Designing a minibinder against a DUF2442 domain-containing protein

The starting design is a 76-residue minibinder that lays its first strand alongside a strand of its target, a DUF2442 domain-containing protein from Hyphomicrobiales. All structures and binding effects described here come from computation, and none has been measured in a laboratory.

Target sequence: MTVLQIEIEDTRPVAAHCDSQHLHVTLADGRSLSAPLWWYPRLAKANEAARASIEFQPMGLHWPDIDEDISIASILRGQKAPGAIEPGQAA

Starting design: SNLYRVTIDLDNMKEVKRYARSDPIFVAIVKRYIEDGRLKHLRLLKEFFEENLKRQGEGYFSSEALEAYREAKRLV

Predicted structure:
């Protein structure tokens, strides 16, 4: 009965995967995003199977095996997860 | 980029929580719950955001989302 209608950029994720260095996301509007894995310590530390187990949310991604959530808005803003350490700086 | 219209059932907290992971949607829902005086729903949404804050840290969220959260805290 009570609904909220809003208009936002069509940033629905339609595909995602991790390689050894990056998280790759394809959006419904055709854009492709790439974010370094070191931005997300839980992803970077996870085994390949856990990184591959992804639940698509309306405007984000959830990894159930490591309880990680990454919103598309955060990727577009360049926001890093807590504890992210750029390679070659501090170990 | 093209605009996408999202329709959210504000009585369905499972649906609300799924969408509210996105900062601009969280802000819009908080404002609507306040406008409508839906304080039980606002409290549940505030508690959900607090769990996400604990896990993600403040730097993960937009300033608008953090301000909406502070408004919710003042009310419930």
């Amino acid at each position: 009965m009570t609904v909220l209608q809003i208009e936002i950029e069509d940033t629905r994720p339609v595909a995602a995967h991790c390689d050894s260095q990056h998280l790759h996301v394809t959006l419904a509007d055709g854009r492709s995003l790439s974010a370094p894995l070191w931005w997300y310590p839980r992803l970077a530390k996870a085994n390949e199977a856990a990184r591959a187990s992804i639940e698509f949310q309306p405007m984000g991604l959830h990894w159930p095996d490591i309880d990680e959530d990454i919103s598309i808005a955060s990727i577009l803003r360049g926001q890093k997860a807590p504890g992210a350490i750029e390679p070659g700086q501090a170990a | 980029s093209n605009l996408y219209r999202v329709t959210i059932d504000l009585d369905n907290m499972k649906e609300v929580k799924r969408y509210a992971r996105s900062d601009p949607i969280f802000v819009a829902i908080v404002k609507r719950y306040i406008e409508d005086g839906r304080l039980k729903h606002l409290r549940l949404l505030k508690e959900f955001f607090e769990e996400n804050l604990k896990r993600q840290g403040e730097g993960y969220f937009s300033s608008e989302a953090l301000e909406a959260y502070r408004e919710a805290k003042r009310l419930v």

Binder residues Asn2, Tyr4, Val6, Ile8 and Leu10 form backbone hydrogen bonds along the target's N-terminal stretch, from Asp10 back to Thr2. The binder's first two helices and the loop between them cover target Ile6, Ile8, Pro58 and Met59. Its third helix and the following loop meet the region around target Asp69.

Each trial makes one mutation in the binder and compares the result with the parent sequence, the best design up to that point.

Trial 1. Problem: Leu44, in the binder's third helix, has no lasting contact with the target. What does Leu44Glu do? Solution: The predicted effect is positive, and the mutation joins the parent sequence. Glu44 makes no lasting contact either. Elsewhere, binder Arg21 settles against target Gln57 and His62, while binder Asp23 loses its salt bridge to target Arg77. Any benefit is probably indirect, perhaps through surface charge.

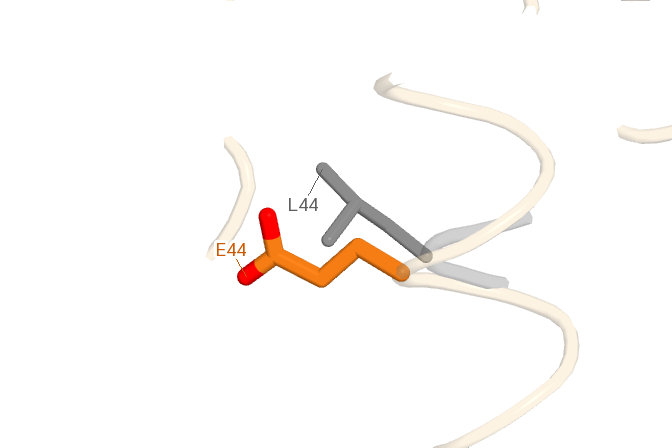
Leu44Glu, with the old side chain in gray and the new in orange; target residues, blue in these close-ups, are too distant to appear. Dashes in these pictures mark polar contacts in a single prediction; the text counts only contacts that most of the models share.

Trial 2. Problem: Ile25, in the second helix, rests against target Ile8 and Pro58. How does the slightly smaller side chain of Ile25Val fare? Solution: The predicted effect is strongly negative. Valine still touches target Ile8 but no longer reaches Pro58, suggesting that this hydrophobic patch needs isoleucine's full length.

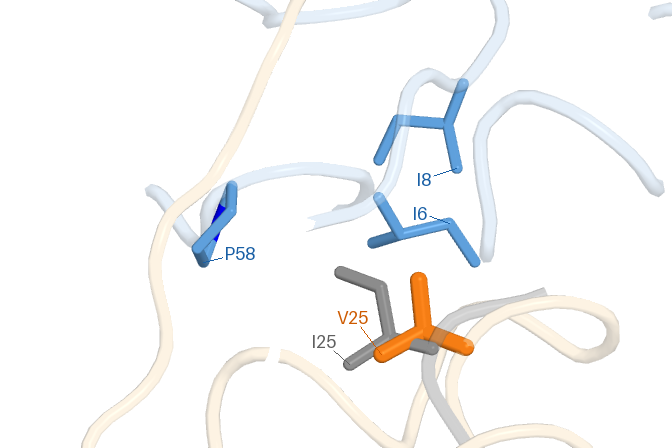
Ile25Val beside target Ile6, Ile8 and Pro58.

Trial 3. Problem: Lys14, in the first helix, has no persistent partner on the target. What follows from reversing its charge with Lys14Glu? Solution: The predicted effect is neutral, so the parent sequence keeps lysine. Glutamate also stays clear of the target, which probably explains the tolerance.

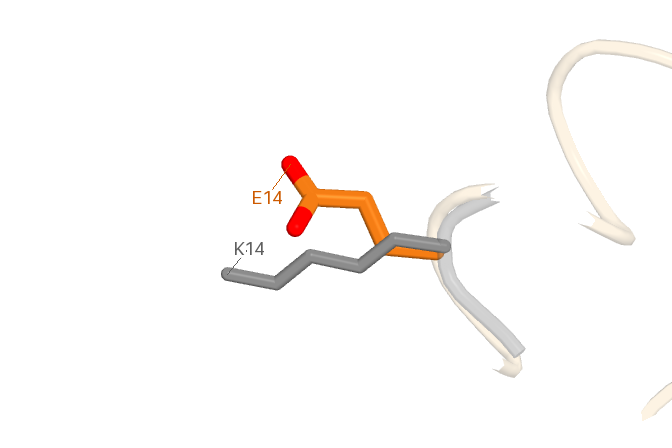
Lys14Glu, with no target residue near enough to draw.

Trial 4. Problem: Tyr19, in the first helix, lies against target Pro58. What happens with Tyr19Glu? Solution: Here the predicted effect is strongly negative, and the variant cannot be placed on the target with confidence. Aromatic rings pack well against proline, and a charged carboxylate is likely a poor substitute.

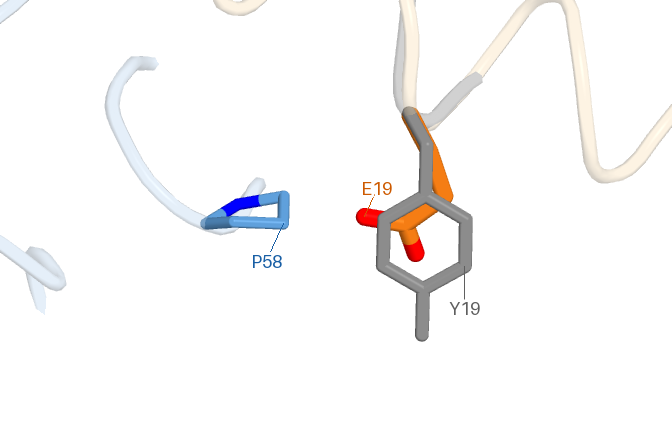
Tyr19Glu near target Pro58, with the variant overlaid on the parent's pose.

Trial 5. Problem: Gln56, in the third helix, hydrogen bonds to the backbone of target Asp69. What comes of Gln56His? Solution: This mutation has a negative predicted effect. Histidine touches target Asp69 without making that bond, and binder Arg21 loses contact with target Gln57 and His62. The stiffer ring may be unable to put a donor where glutamine's amide does.

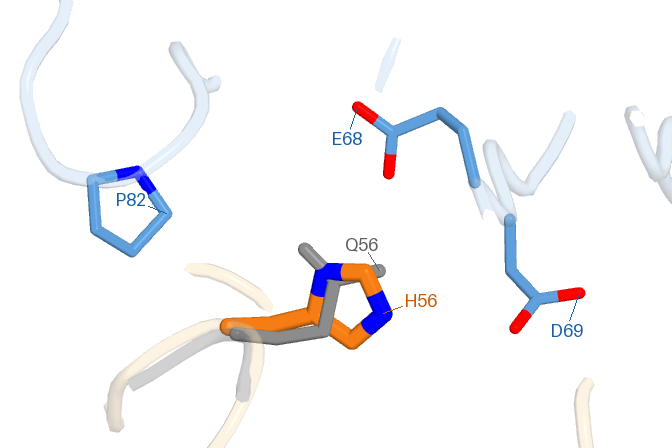
Gln56His with target Glu68, Asp69 and Pro82.

Trial 6. Problem: Arg55, also in the third helix, forms salt bridges with target Asp67 and Asp69 and bonds to the Asp67 backbone, but sits close to the like-charged target Arg42. How does Arg55Tyr change the balance? Solution: The predicted effect is strongly negative. Tyrosine packs against target Arg42, Glu68 and Pro82 and hydrogen bonds to Glu68. Pairing with the aspartates seems to be worth more than these contacts and the relief from repulsion combined.

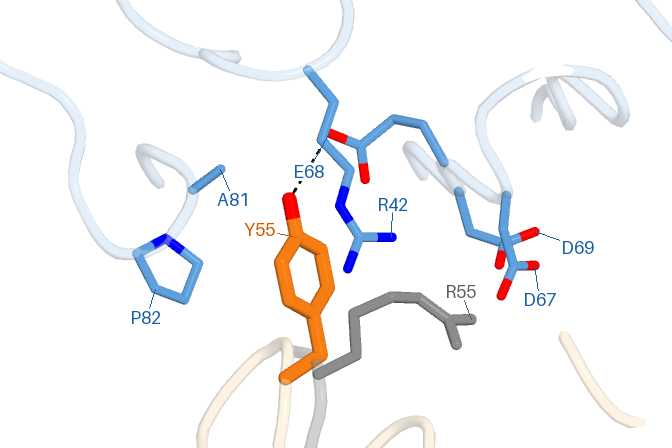
Arg55Tyr among target Arg42, Asp67, Glu68, Asp69 and Pro82.

Trial 7. Problem: Lys40, in the third helix, does not consistently touch the target. What does Lys40Glu bring? Solution: The predicted effect is positive, and Glu40 is carried forward alongside Glu44. It has no steady target partner, so the contacts do not explain the gain. An acid near the start of a helix can stabilize it, which is one possibility.

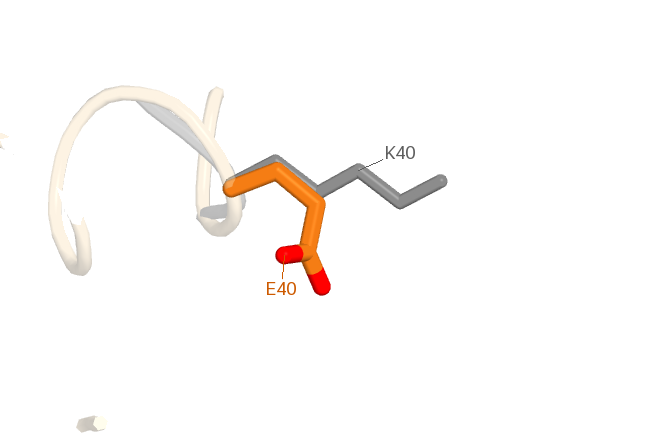
Lys40Glu, with no target residue within drawing range.

Trial 8. Problem: Arg18, in the first helix, forms a salt bridge with target Glu55 in the current parent sequence. What is the result of Arg18Tyr? Solution: A strongly negative effect is predicted. The ring lies against target Gln57 and Pro58, but the salt bridge is gone and binder Ala28 loses touch with target Ile6. Packing apparently fails to make up for the charge pair.

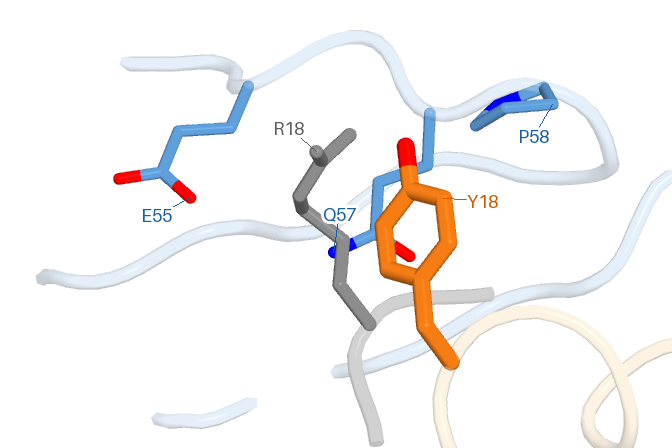
Arg18Tyr next to target Glu55, Gln57 and Pro58.

Trial 9. Problem: Ser22, in the loop between the first two helices, touches target Met59 and hydrogen bonds to its backbone. How does Ser22Asp perform? Solution: Its predicted effect is strongly negative. Aspartate keeps the contact but loses the bond. Serine's hydroxyl can donate a hydrogen bond whereas a carboxylate cannot, and the new charge may also be awkward beside methionine.

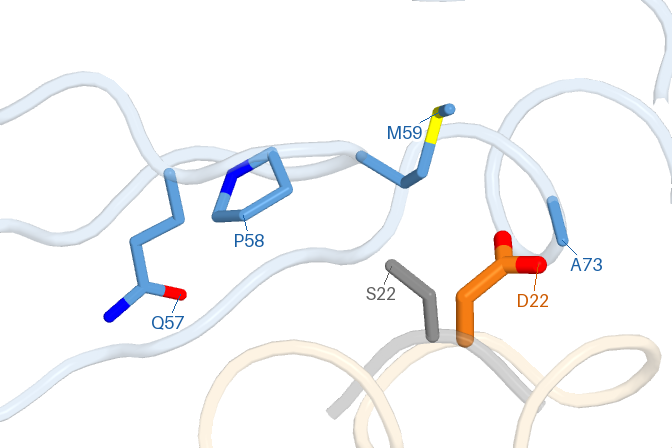
Ser22Asp with target Gln57, Pro58, Met59 and Ala73.

Trial 10. Problem: Ile25 now packs against target Ile6, Ile8 and Pro58. What does the small, polar side chain of Ile25Ser do there? Solution: The predicted effect is strongly negative, and no reliable binding arrangement emerges. Together with the valine result, this suggests that the patch needs ample hydrophobic bulk.

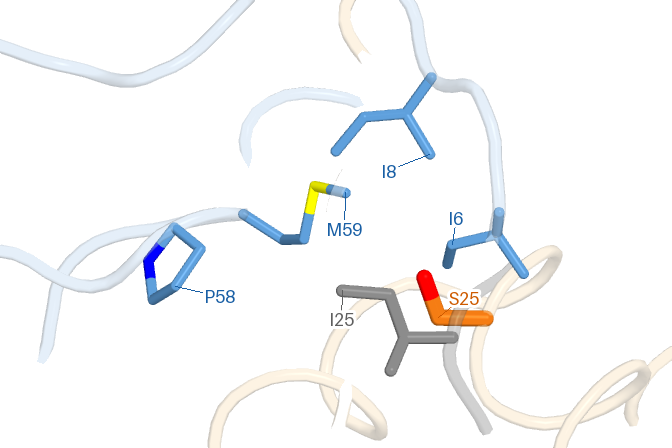
Ile25Ser facing target Ile6, Ile8, Pro58 and Met59.

Trial 11. Problem: Leu3, in the first strand, only grazes the target from Glu7 to Asp10. What happens when Leu3Lys puts a positive charge by this largely acidic stretch? Solution: The mutation has a strongly negative predicted effect. Lysine merely brushes target Ile8, Glu9 and Asp10, forming no salt bridge, and binder Ala28 loses contact with target Ile6. These small changes leave the size of the drop unexplained.

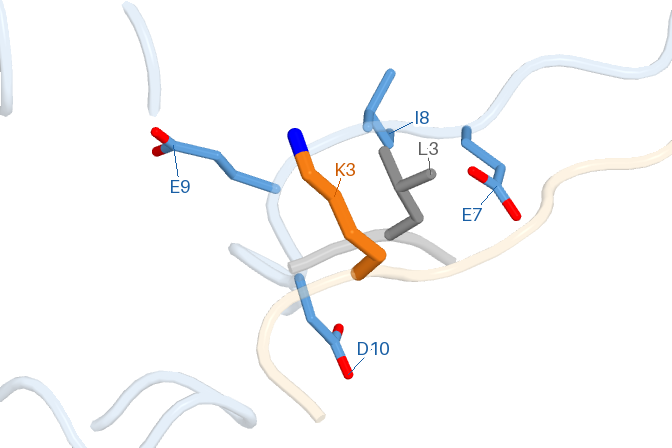
Leu3Lys alongside target Glu7, Ile8, Glu9 and Asp10.

Trial 12. Problem: Arg21, in the first helix, lies against target Gln57 and His62 and forms a salt bridge with target Asp69. What about Arg21Ile? Solution: The predicted effect is strongly negative, leaving the binder's position uncertain. Isoleucine is short, branched and uncharged, so it presumably can neither span this polar surface nor pair with the aspartate.

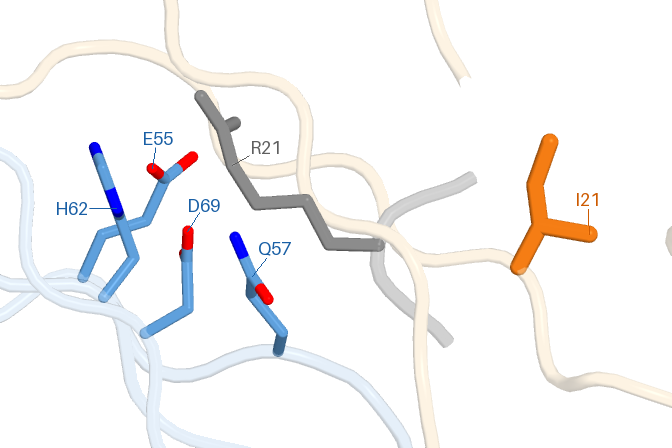
Arg21Ile near target Glu55, Gln57, His62 and Asp69, with the variant overlaid on the parent's pose.

Trial 13. Problem: Asn52, in the third helix, makes only glancing contact with target Asp69. What does Asn52Arg change? Solution: The predicted effect is positive, and Arg52 enters the parent sequence. It forms a salt bridge with target Asp69, while binder Arg21 gains a hydrogen bond to target His62 and binder Tyr60 packs against Asp69. Arginine's length and charge likely turn a near miss into a useful pairing.

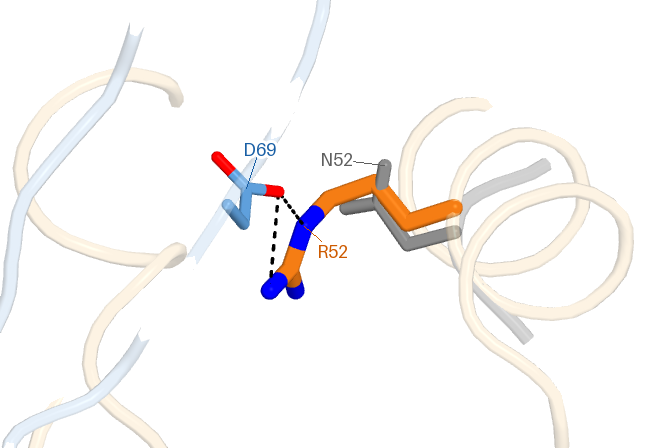
Asn52Arg and target Asp69.

Trial 14. Problem: Tyr60, in the loop after the third helix, covers target Asp69, Ile70, Ser71 and Ser74. It also bonds to the Ser71 backbone and, through its own backbone, to target Arg77. How does Tyr60Glu compare? Solution: The predicted effect is essentially nil, and tyrosine stays. Glutamate retains those bonds and the Ile70 contact, and adds hydrogen bonds to the side chains of target Ser71 and Ser74. These plausibly offset the lost packing.

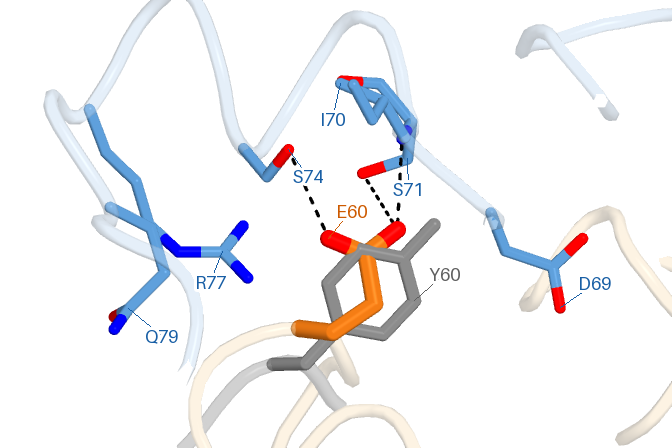
Tyr60Glu with target Asp69, Ile70, Ser71, Ser74 and Arg77.

Trial 15. Problem: Asp11, in the loop after the first strand, hydrogen bonds to the backbone of target Thr2. What follows from Asp11Ile? Solution: The predicted effect is strongly negative. Isoleucine touches target Thr2 but has no side-chain group for the bond, and binder Asp9 loses contact with target Met1. Aspartate may help secure this end of the paired strands.

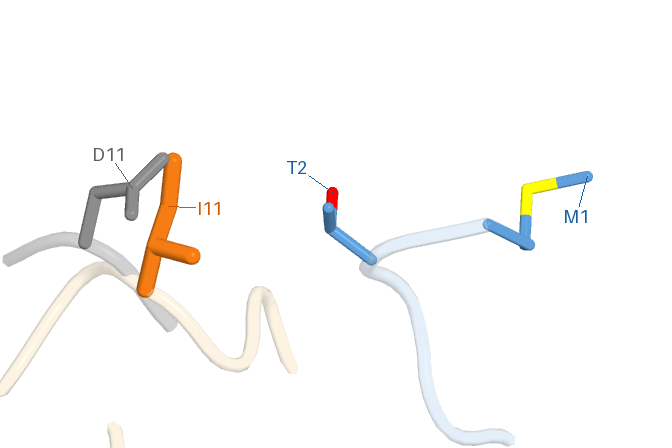
Asp11Ile beside target Met1 and Thr2.

Trial 16. Problem: Gln56 both touches target Asp69 and bonds to its backbone. How does Gln56Met, similar in length but nonpolar, fare? Solution: A negative effect is predicted. Methionine preserves the packing without the hydrogen bond, and binder Tyr60 loses its packing against target Ser71. As with histidine, contact alone appears insufficient.

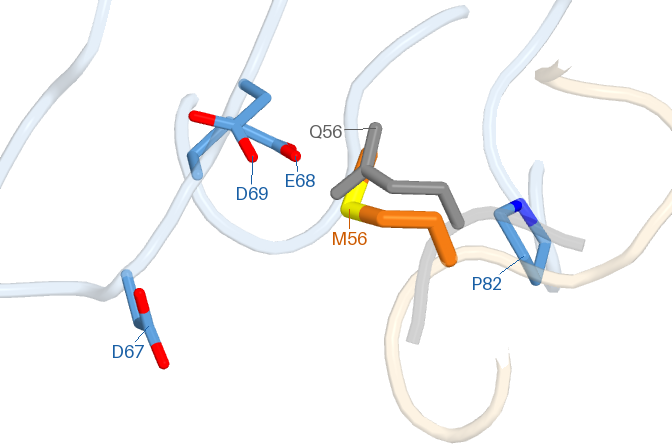
Gln56Met with target Asp67, Glu68, Asp69 and Pro82.

Trial 17. Problem: Gln56, bonded to the backbone of target Asp69, sits in acidic surroundings. What does Gln56Arg do? Solution: The predicted effect is strongly negative. Arginine forms a salt bridge with target Asp69 and bonds to the backbone of target Asp67 instead, while binder Gly59 loses its bond to target Arg77. Every replacement tried here gives up the bond to the Asp69 backbone, which may be the shared cost. Crowding among binder Arg52, Arg55 and Arg56 could add to it.

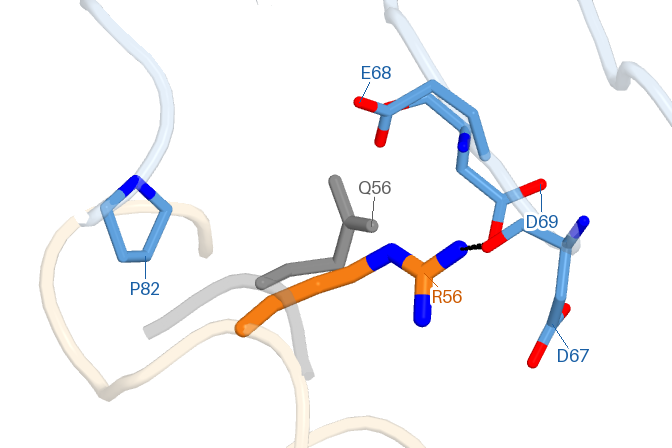
Gln56Arg with target Asp67, Glu68, Asp69 and Pro82.

Trial 18. Problem: Tyr4, in the first strand, pairs backbone to backbone with target Ile8 and packs against target Ile8, Asp10 and Arg12. What is the outcome of Tyr4Arg? Solution: The predicted effect is strongly negative. The backbone pairing and Asp10 contact survive, but packing against Ile8 and Arg12 is lost, and binder Ser22, Pro24 and Ile25 lose contacts at target Pro58 and Met59. Removing the ring and placing a like charge beside target Arg12 probably both contribute.

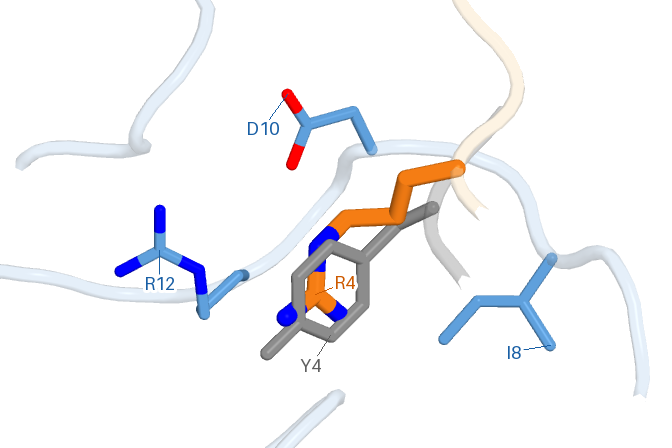
Tyr4Arg against target Ile8, Asp10 and Arg12.

The best design overall comes from trial 13 and combines Lys40Glu, Leu44Glu and Asn52Arg. The predicted effect relative to the starting design is strongly positive, and the interface is modelled with confidence.

Final design: SNLYRVTIDLDNMKEVKRYARSDPIFVAIVKRYIEDGRLEHLRELKEFFEERLKRQGEGYFSSEALEAYREAKRLV

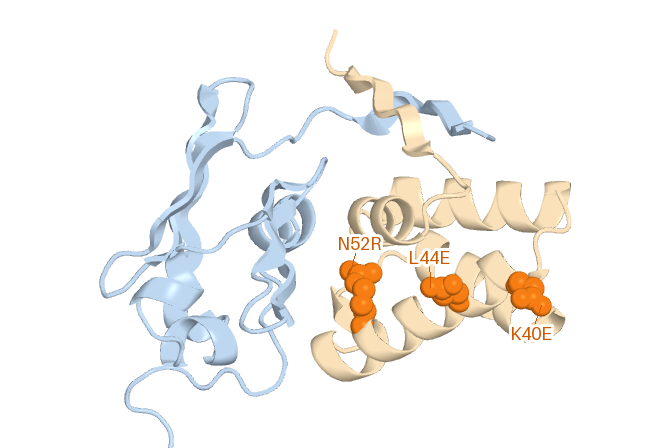
The whole final complex, with the target in pale blue, the binder in pale orange and the mutated side chains as orange spheres.

Against this target, the predictions favor a binder strand paired with the target's N-terminal stretch, with Tyr4 packing on target Ile8 and Arg12, Leu3 retained, and Asp11 bonded to target Thr2. The patch formed by target Ile6, Ile8, Pro58 and Met59 is best served by full-sized hydrophobic or aromatic side chains, as in binder Ile25 and Tyr19, plus a small hydrogen-bond donor at binder position 22.

Around target Asp67 and Asp69, the predictions favor arginines at binder positions 21, 52 and 55, with a neutral glutamine at 56 for the Asp69 backbone. Binder Arg18, which can pair with target Glu55, is also worth keeping. Binder position 60 accepts tyrosine or glutamate, and away from the interface glutamate is favored at 40 and 44 and tolerated at 14. The changes to avoid are shrinking or charging the residues on the hydrophobic patch, trading salt bridges or bonds to the target's backbone for packing alone, and adding positive charge at binder positions 3, 4 or 56.